The target is threonylcarbamoyl-AMP synthase from Shewanella amazonensis.

Target sequence: MLQVTPSQISGIIESGGVVAYPTEAVYGLGCDPDNDTAIQKLLAVKQRPWEKGLILIASSFDQLKPYIDLSRVTEAQLQAAFDKWPGPFTFVIPAKADVSPMLRGCFDTIAVRVSAHQDVRAMCYACQKPLVSTSANLAGEQPALTLAEVQTQLGDKIDAVVLGALGQSCQPSTIIDIQTGHIFRQG

Starting nanobody, numbered sequentially along its chain: EVQLVESGGGLVQPGRSLTLSCAASGSTFSNDADGWYRQAPGKQRELVAAISSGYTYYADSVKGRFTISRDNAKNSIYLQMNSLRPEDTALYYCARIGGPLSDEDYWGQGTQVTVSS

This is the structural model for those sequences.
Amino acid sequence: MLQVTPSQISGIIESGGVVAYPTEAVYGLGCDPDNDTAIQKLLAVKQRPWEKGLILIASSFDQLKPYIDLSRVTEAQLQAAFDKWPGPFTFVIPAKADVSPMLRGCFDTIAVRVSAHQDVRAMCYACQKPLVSTSANLAGEQPALTLAEVQTQLGDKIDAVVLGALGQSCQPSTIIDIQTGHIFRQG
Amino acid sequence: EVQLVESGGGLVQPGRSLTLSCAASGSTFSNDADGWYRQAPGKQRELVAAISSGYTYYADSVKGRFTISRDNAKNSIYLQMNSLRPEDTALYYCARIGGPLSDEDYWGQGTQVTVSS
Repeated sequence: MLQVTPSQISGIIESGGVVAYPTEAVYGLGCDPDNDTAIQKLLAVKQRPWEKGLILIASSFDQLKPYIDLSRVTEAQLQAAFDKWPGPFTFVIPAKADVSPMLRGCFDTIAVRVSAHQDVRAMCYACQKPLVSTSANLAGEQPALTLAEVQTQLGDKIDAVVLGALGQSCQPSTIIDIQTGHIFRQG
Repeated sequence: EVQLVESGGGLVQPGRSLTLSCAASGSTFSNDADGWYRQAPGKQRELVAAISSGYTYYADSVKGRFTISRDNAKNSIYLQMNSLRPEDTALYYCARIGGPLSDEDYWGQGTQVTVSS
């Protein structure tokens, strides 16, 4: 497992690497959202069924537009997301038809977030795209909270870890359906 | 609490049809998906079909033979199984599949389907 800065991550992502990185509350796992082989590698590390879907984390909404079917979302619904972003809020939004089932699972929506976390934003800026996001843990284990925990739990299974610190949140992000306002999880 | 109860399993000859039903009770979420899984003896459980608002999925092994449907008014999920084969023999489970960050999936007890001449 390489230890890298946020600016050094783009080459590893472009090569289909699976990486750990700090987020607001826990370490996350990520990869290139446009590389199905990389996503399958990430899912195998997690022993996570593809049908549950994954989250995209981004530095800006512009990075998320290629994955979202904006024709199915009103300006008021988007404004509700913009009122909370950047921040620890994940919105479930209608997905474009060509979004991989490996990202959206067995749904016609995709879960997305514009993060306020400095290192996450730097990574997404360096990659010029959003990253896949899920908690950094093996199946049945707790999410890693430190670099040492990442190394112990995941060090022989992933390609890199991004150096940095967790944010100030104690809880995972709040998850909201953009169309109904229904809260799936309160952060 | 969501509870799922399957019915409609049984012993059938190859080439015949069965319809499995799953009655759901408790709260429902509009963005949840429902699915049918199966587990044959000595094999891992596999997703056979899934349905959500605007999307359906079928495993390659059943595509063209099985049809999933959902009746929200009756809070019920169905699996129409046509042209059954001995390889379809399994315990079939109805499940409610949570979204990407949900830890809560709900499972039925299963209904046995046996395809034998």

Every structure and binding outcome here is computed, and none is measured.

What do N31Y, D32V, Y55K and G98I do to the binder's affinity for the target?

Result: They lower predicted affinity, so the starting design remains the parent. In CDR2, Tyr55 lies against target Arg104, Cys106 and Phe107. Lys55 gives up that packing, touches target Asp108 and brings a positive charge near Arg104. This may outweigh Tyr31's new hydrogen bond to target Thr180, though no mutation is isolated. Binder positions 32 and 98 make little contact.

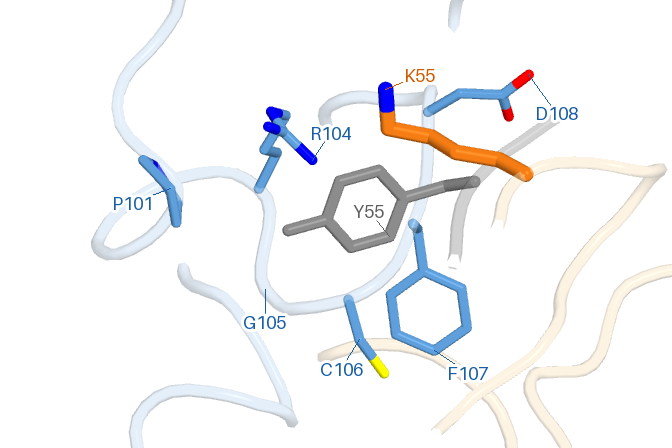
Y55K near target Arg104, Cys106, Phe107 and Asp108, with the old side chain gray, the new one orange and target residues blue. Here and below, any dashes link polar atoms that lie close in one sampled model; a bond that most other predictions lack is treated as absent in the text.

Could G98Y and G99Q weaken the interaction with the target?

Result: Yes, they are predicted to weaken it. Both CDR3 glycines only graze the target, and their larger replacements do little more. The binder shifts, losing Asn31's packing against target Phe184 and Ser52's hydrogen bond to the target Cys106 backbone. The added bulk may alter the loop's shape.

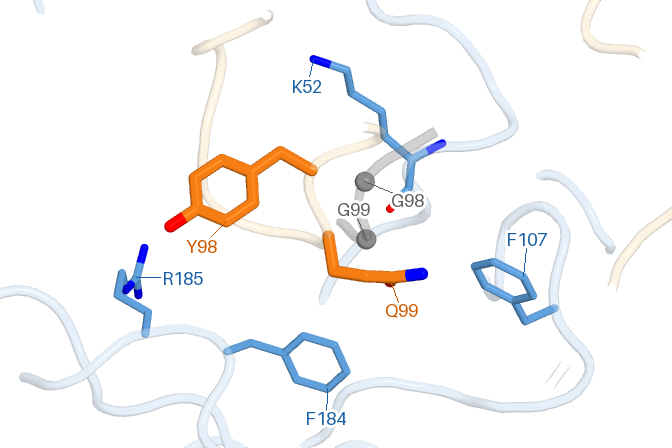
G98Y and G99Q near target Lys52, Phe107, Phe184 and Arg185.

Would N31Y and S52N strengthen how the binder grips the target?

Result: No, predicted binding stays roughly where it was, and the parent is kept. In CDR1, Tyr31 retains the contact with target Phe184, adds His182 and hydrogen-bonds to Thr180. Asn52, like serine, bonds to the target Cys106 backbone. However, the pose moves and Pro100 loses its backbone bond to target Arg48, so gains and losses may cancel.

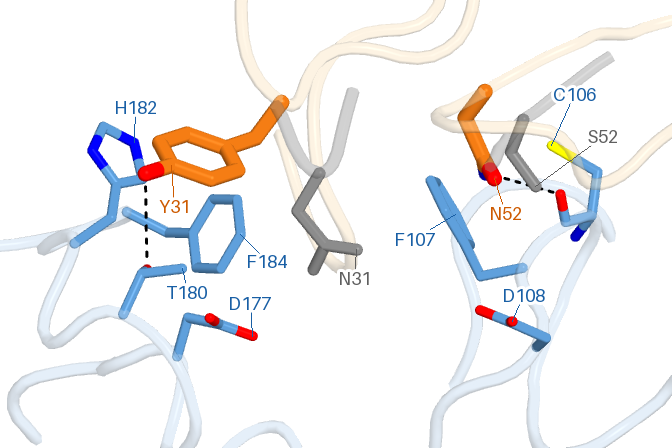
N31Y and S52N beside target Cys106, Phe107, Thr180 and Phe184.

What is the net effect on binding when the parent takes F29S and S52N?

Result: A net loss in predicted binding. Binder position 29 has no lasting contact either way, while Asn52 lacks serine's bond to target Cys106. The binder repositions, and Asn31 leaves target Phe184. Asn52 keeps that bond in the previous variant, so its behavior seems to depend on context.

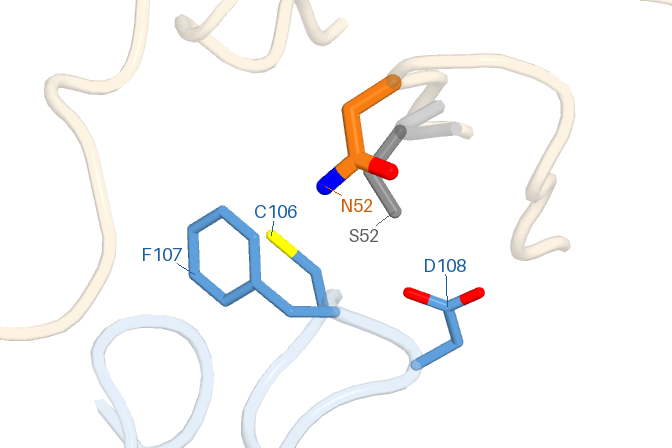
S52N beside target Cys106, Phe107 and Asp108.

Which direction does affinity move with Y57M and S102L?

Result: Downward, by prediction. Met57 keeps tyrosine's contact with target Trp50 and adds Pro101 and Cys106. Leu102 preserves a backbone bond to target Lys52 and reaches Phe184. Pro100 loses its bond to target Arg48, but the contacts do not clearly explain the decline.

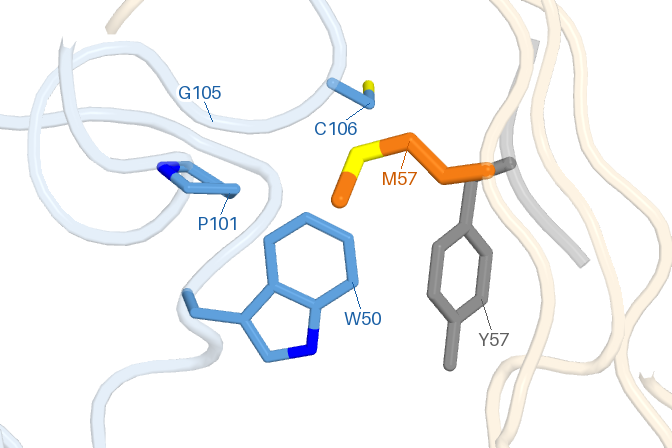
Y57M among target Trp50, Pro101 and Cys106.

What do N31Y and G99Y do to affinity?

Result: They raise predicted affinity greatly, and this variant becomes the parent. Where Asn31 meets only target Phe184, Tyr31 also lies against Asp177 and His182 and hydrogen-bonds to Thr180. Tyr99 replaces a glycine with little contact and also meets target Phe184. Aromatic rings suit such a flat, nonpolar partner. Since N31Y brings no gain alongside S52N, the two tyrosines may cooperate here.

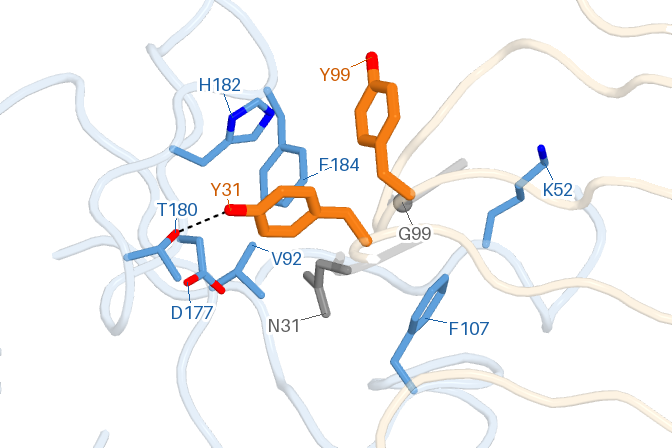
N31Y and G99Y near target Asp177, Thr180, His182 and Phe184.

Could Y31N, I97E, E104L and D105E weaken the interaction?

Result: Yes, a large weakening is predicted. In the parent, Tyr31 bonds to target Thr180, Ile97 rests against target Glu51 and Lys52, and binder Glu104 and Asp105 engage that same lysine. The variant cannot be placed reliably, so its contacts are unknown. Losing the ring and putting an acid near target Glu51 are plausible costs.

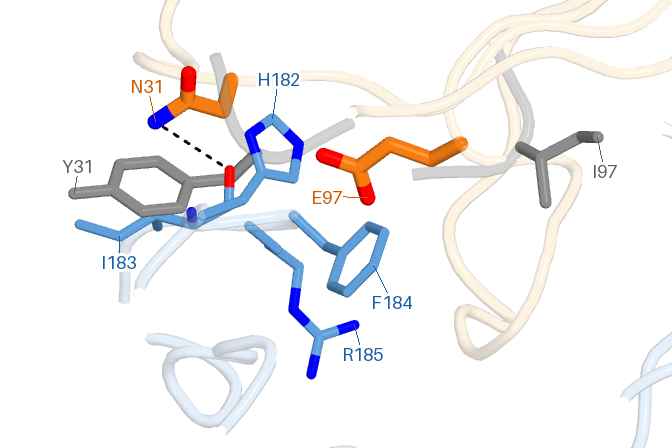
Y31N and I97E with target His182, Phe184 and Arg185, the parent overlaid on the variant's pose.

Would Y31N and A33G strengthen the grip?

Result: No, the modelled grip is far weaker. Of tyrosine's target partners, Asn31 keeps only His182, and Gly33 loses alanine's contact with target Phe107. The binder shifts, breaking Ser52's bond to target Cys106. Both mutations remove packing surface from CDR1, and either could contribute.

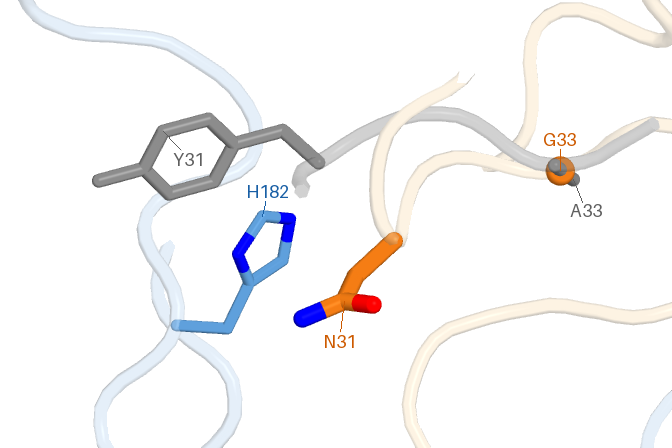
Y31N and A33G with target His182, the parent overlaid on the variant's pose.

What is the net effect of D32I, P100M, L101E and S102Q?

Result: A large loss in predicted binding. The parent's Pro100 meets target Val92, Phe107 and Phe184, while Leu101 nestles among target Gly53, Leu54, Ile55, Ala111 and Ile175. In the variant, Met100 takes over much of leucine's site, and Glu101 forms a salt bridge with target Arg48. Gln102 loses the backbone bond to target Lys52, and Ile32 makes no lasting contact. A charge probably suits the nonpolar site poorly, encouraging CDR3 to rearrange.

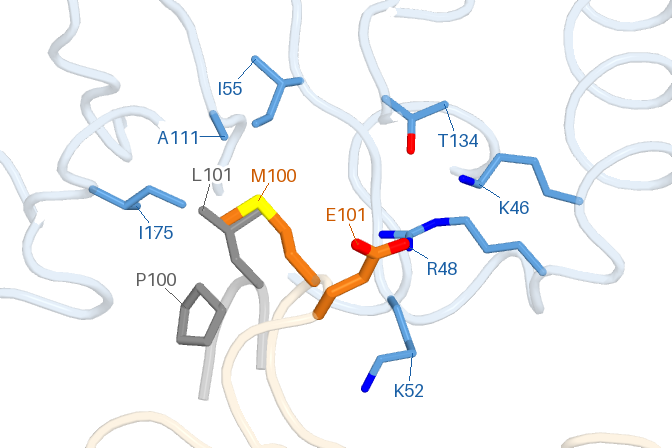
P100M and L101E with target Arg48, Lys52, Ile55 and Ile175, the parent overlaid on the variant's pose.

Which direction does affinity move with S30R, S52N, S53N and I97L?

Result: Slightly upward in the prediction, making this the new parent. Binder position 52 trades its bond to the target Cys106 backbone for one to the Asp108 backbone. Asn53 also bonds to that aspartate, which the shorter serine hardly reaches. Leu97 keeps the backbone bond to target Lys52 and adds Cys106, while Arg30 only brushes target Thr180. The CDR2 amides may supply the small gain.

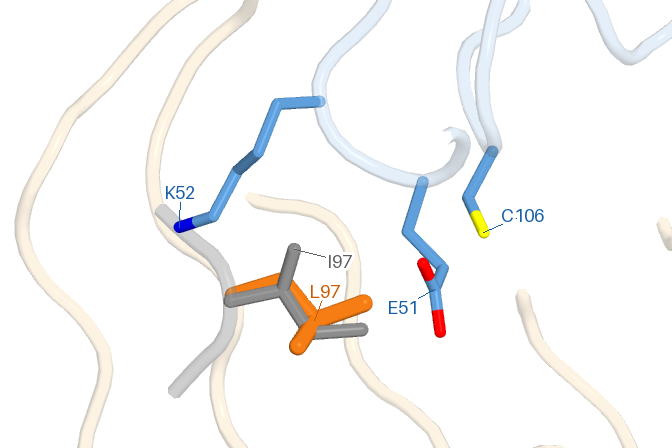
I97L beside target Glu51, Lys52 and Cys106.

What do Y31N and Y55R do to affinity?

Result: They sharply lower predicted affinity. Asn31 loses the bond to target Thr180 and only skims the surface that tyrosine covers. Arg55 keeps target Asp108 but gives up packing against Arg104, Cys106 and Phe107. Like the earlier lysine, it sits near positive target Arg104, so repulsion may compound the loss of two rings.

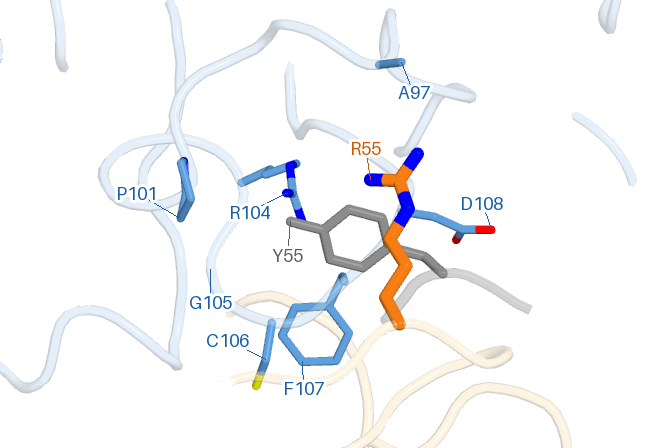
Y55R near target Arg104, Cys106, Phe107 and Asp108.

Could F29S and D105T weaken the interaction?

Result: Unlikely; they are predicted to strengthen it, and both are carried forward. Asp105 has only marginal contact with target Lys52 in this parent, whereas Thr105 hydrogen-bonds to it. Ser29 gives up phenylalanine's contact with target His182. The new bond is a plausible cause, but the two mutations are not tested separately.

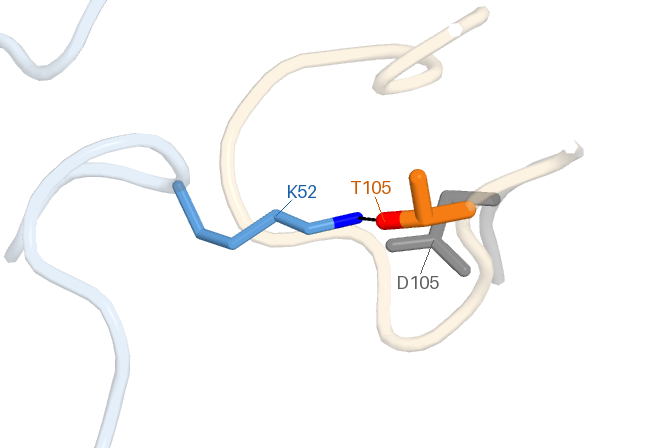
D105T beside target Lys52.

Would Y31L and A33I strengthen the grip?

Result: No, they are expected to weaken it greatly. Leu31 still meets target Asp177, His182 and Phe184 but has no hydroxyl to bond with Thr180. Ile33 touches target Cys106 and Phe107 as alanine does, yet binder Asn52 and Asn53 both lose their bonds to target Asp108. The missing hydroxyl may matter, and the bulkier isoleucine may displace CDR2.

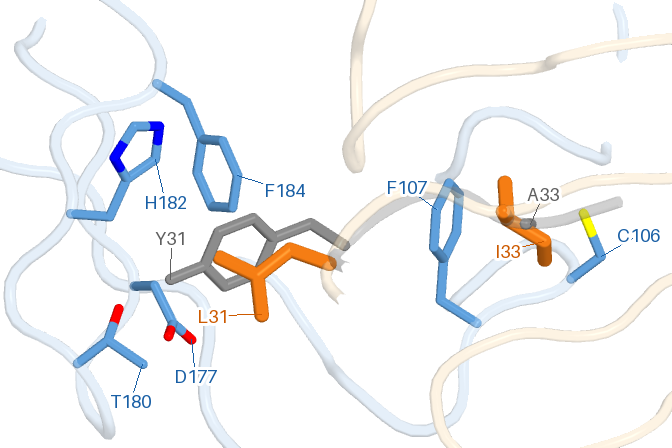
Y31L and A33I near target Cys106, Phe107, Thr180 and Phe184.

What is the net effect when the parent takes Y99G and E104K?

Result: No net effect on predicted binding, so the parent stays. Gly99 loses the contact with target Phe184, suggesting that this tyrosine is dispensable here, unless Lys104 compensates. Binder position 104 bonds to target Lys52 through its backbone, which may explain why reversing its charge is tolerated.

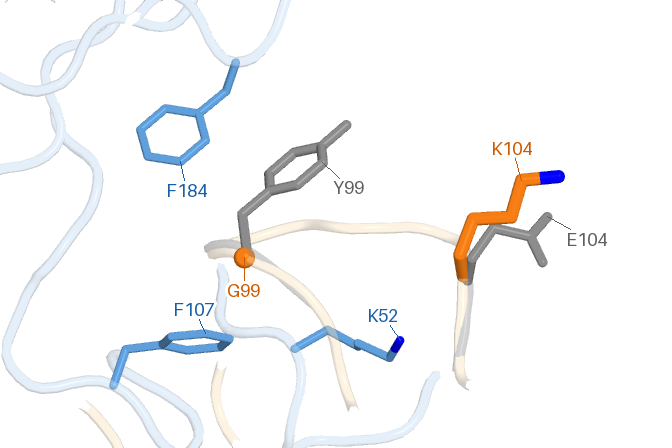
Y99G and E104K near target Lys52, Phe107 and Phe184.

Which direction does affinity move with N52D and Y99G?

Result: Predicted affinity edges slightly downward. Asp52 preserves asparagine's contacts with target Phe107 and the Asp108 backbone, while Gly99 again leaves target Phe184. Elsewhere, Tyr37 loses its hydrogen bond to target Glu51, and Leu97 its bond to target Lys52. These indirect losses may account for the dip.

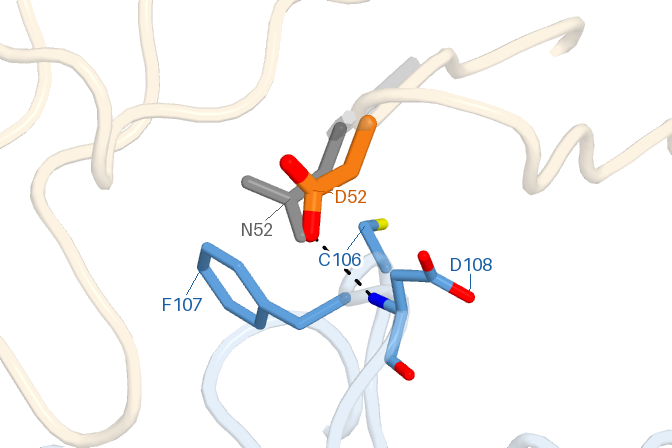
N52D beside target Cys106, Phe107 and Asp108.

What do R30E, Y99L, L101Q and T105Q do to affinity?

Result: They lower computed affinity by a wide margin. Gln101 puts a polar amide among target Ile55, Ala111 and Ile175 and loses leucine's backbone pairing with target Lys52. Gln105 also loses threonine's bond to that lysine. Leu99 still meets target Phe184, and Glu30 makes no stable contact. A poorer CDR3 fit is a likely cause, though both CDR2 bonds to target Asp108 also disappear.

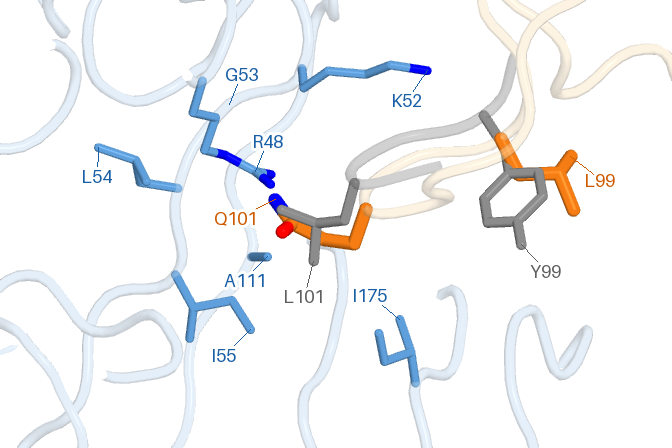
L101Q and Y99L with target Lys52, Ile55, Ala111 and Ile175.

Could Y31H and N53R weaken the interaction?

Result: Yes, weaker binding is predicted. His31 keeps a ring against target His182 and Phe184 but lacks tyrosine's hydrogen bond to Thr180. Arg53 leaves target Asp108 for a salt bridge with Asp177, and binder Asn52 loses its own bond to target Asp108. The new charge pair apparently cannot repay these losses.

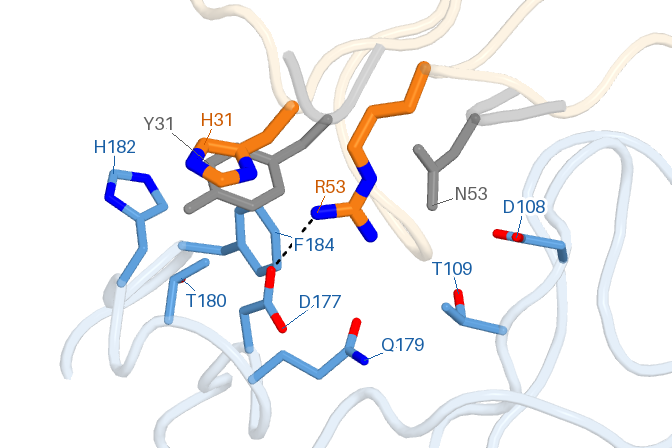
Y31H and N53R near target Asp108, Asp177, Thr180 and His182.

Would Y55Q and T105E strengthen the grip?

Result: No, the predicted grip is far weaker. Glu105 replaces a hydrogen bond to target Lys52 with a salt bridge, but Gln55 loses the ring's packing against target Arg104, Cys106 and Phe107. Binder Asn52 and Asn53 also lose their bonds to target Asp108. Glutamine is neutral, so lost packing fits all the variants at binder position 55 better than repulsion alone.

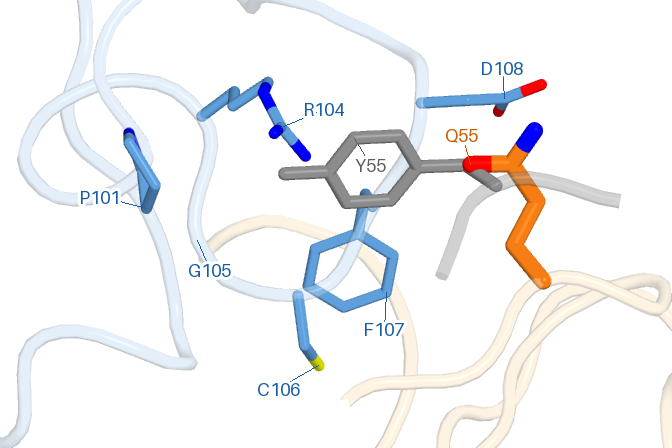
Y55Q near target Arg104, Cys106, Phe107 and Asp108.

The best design carries F29S, S30R, N31Y, S52N, S53N, I97L, G99Y and D105T. It is predicted to bind far better than the start, with a confidently modelled interface.

Final sequence: EVQLVESGGGLVQPGRSLTLSCAASGSTSRYDADGWYRQAPGKQRELVAAINNGYTYYADSVKGRFTISRDNAKNSIYLQMNSLRPEDTALYYCARLGYPLSDETYWGQGTQVTVSS

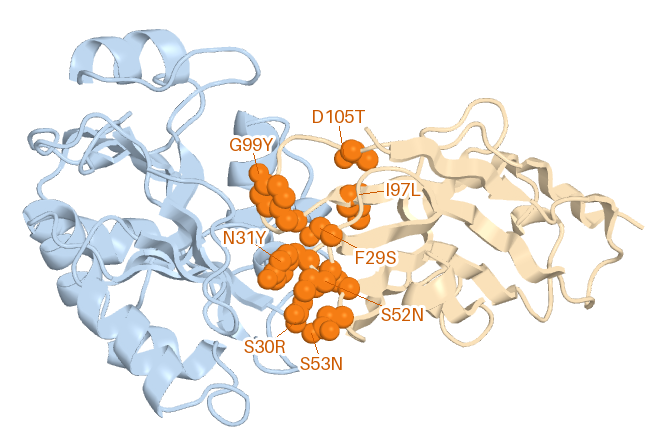
The whole final complex, with the target pale blue, the binder pale orange and side chains that differ from the start as orange spheres.

The predictions favor tyrosines at binder positions 31 and 55. The first covers target Asp177, His182 and Phe184 while bonding to Thr180, and the second spans target Arg104, Cys106, Phe107 and Asp108. A small Ala33 fits against target Phe107, and asparagines at binder positions 52 and 53 bond to target Asp108. In CDR3, the favored pattern is nonpolar Pro100 and Leu101 against hydrophobic target surface, with backbone hydrogen bonds and Thr105 holding target Lys52. Binder positions 99 and 104 appear more forgiving.

Because the mutations come in groups, these preferences remain inferences. The predictions argue against replacing Tyr31 or Tyr55, placing positive charge near target Arg104, making binder position 101 polar, or trading close packing and hydrogen bonds for a new salt bridge.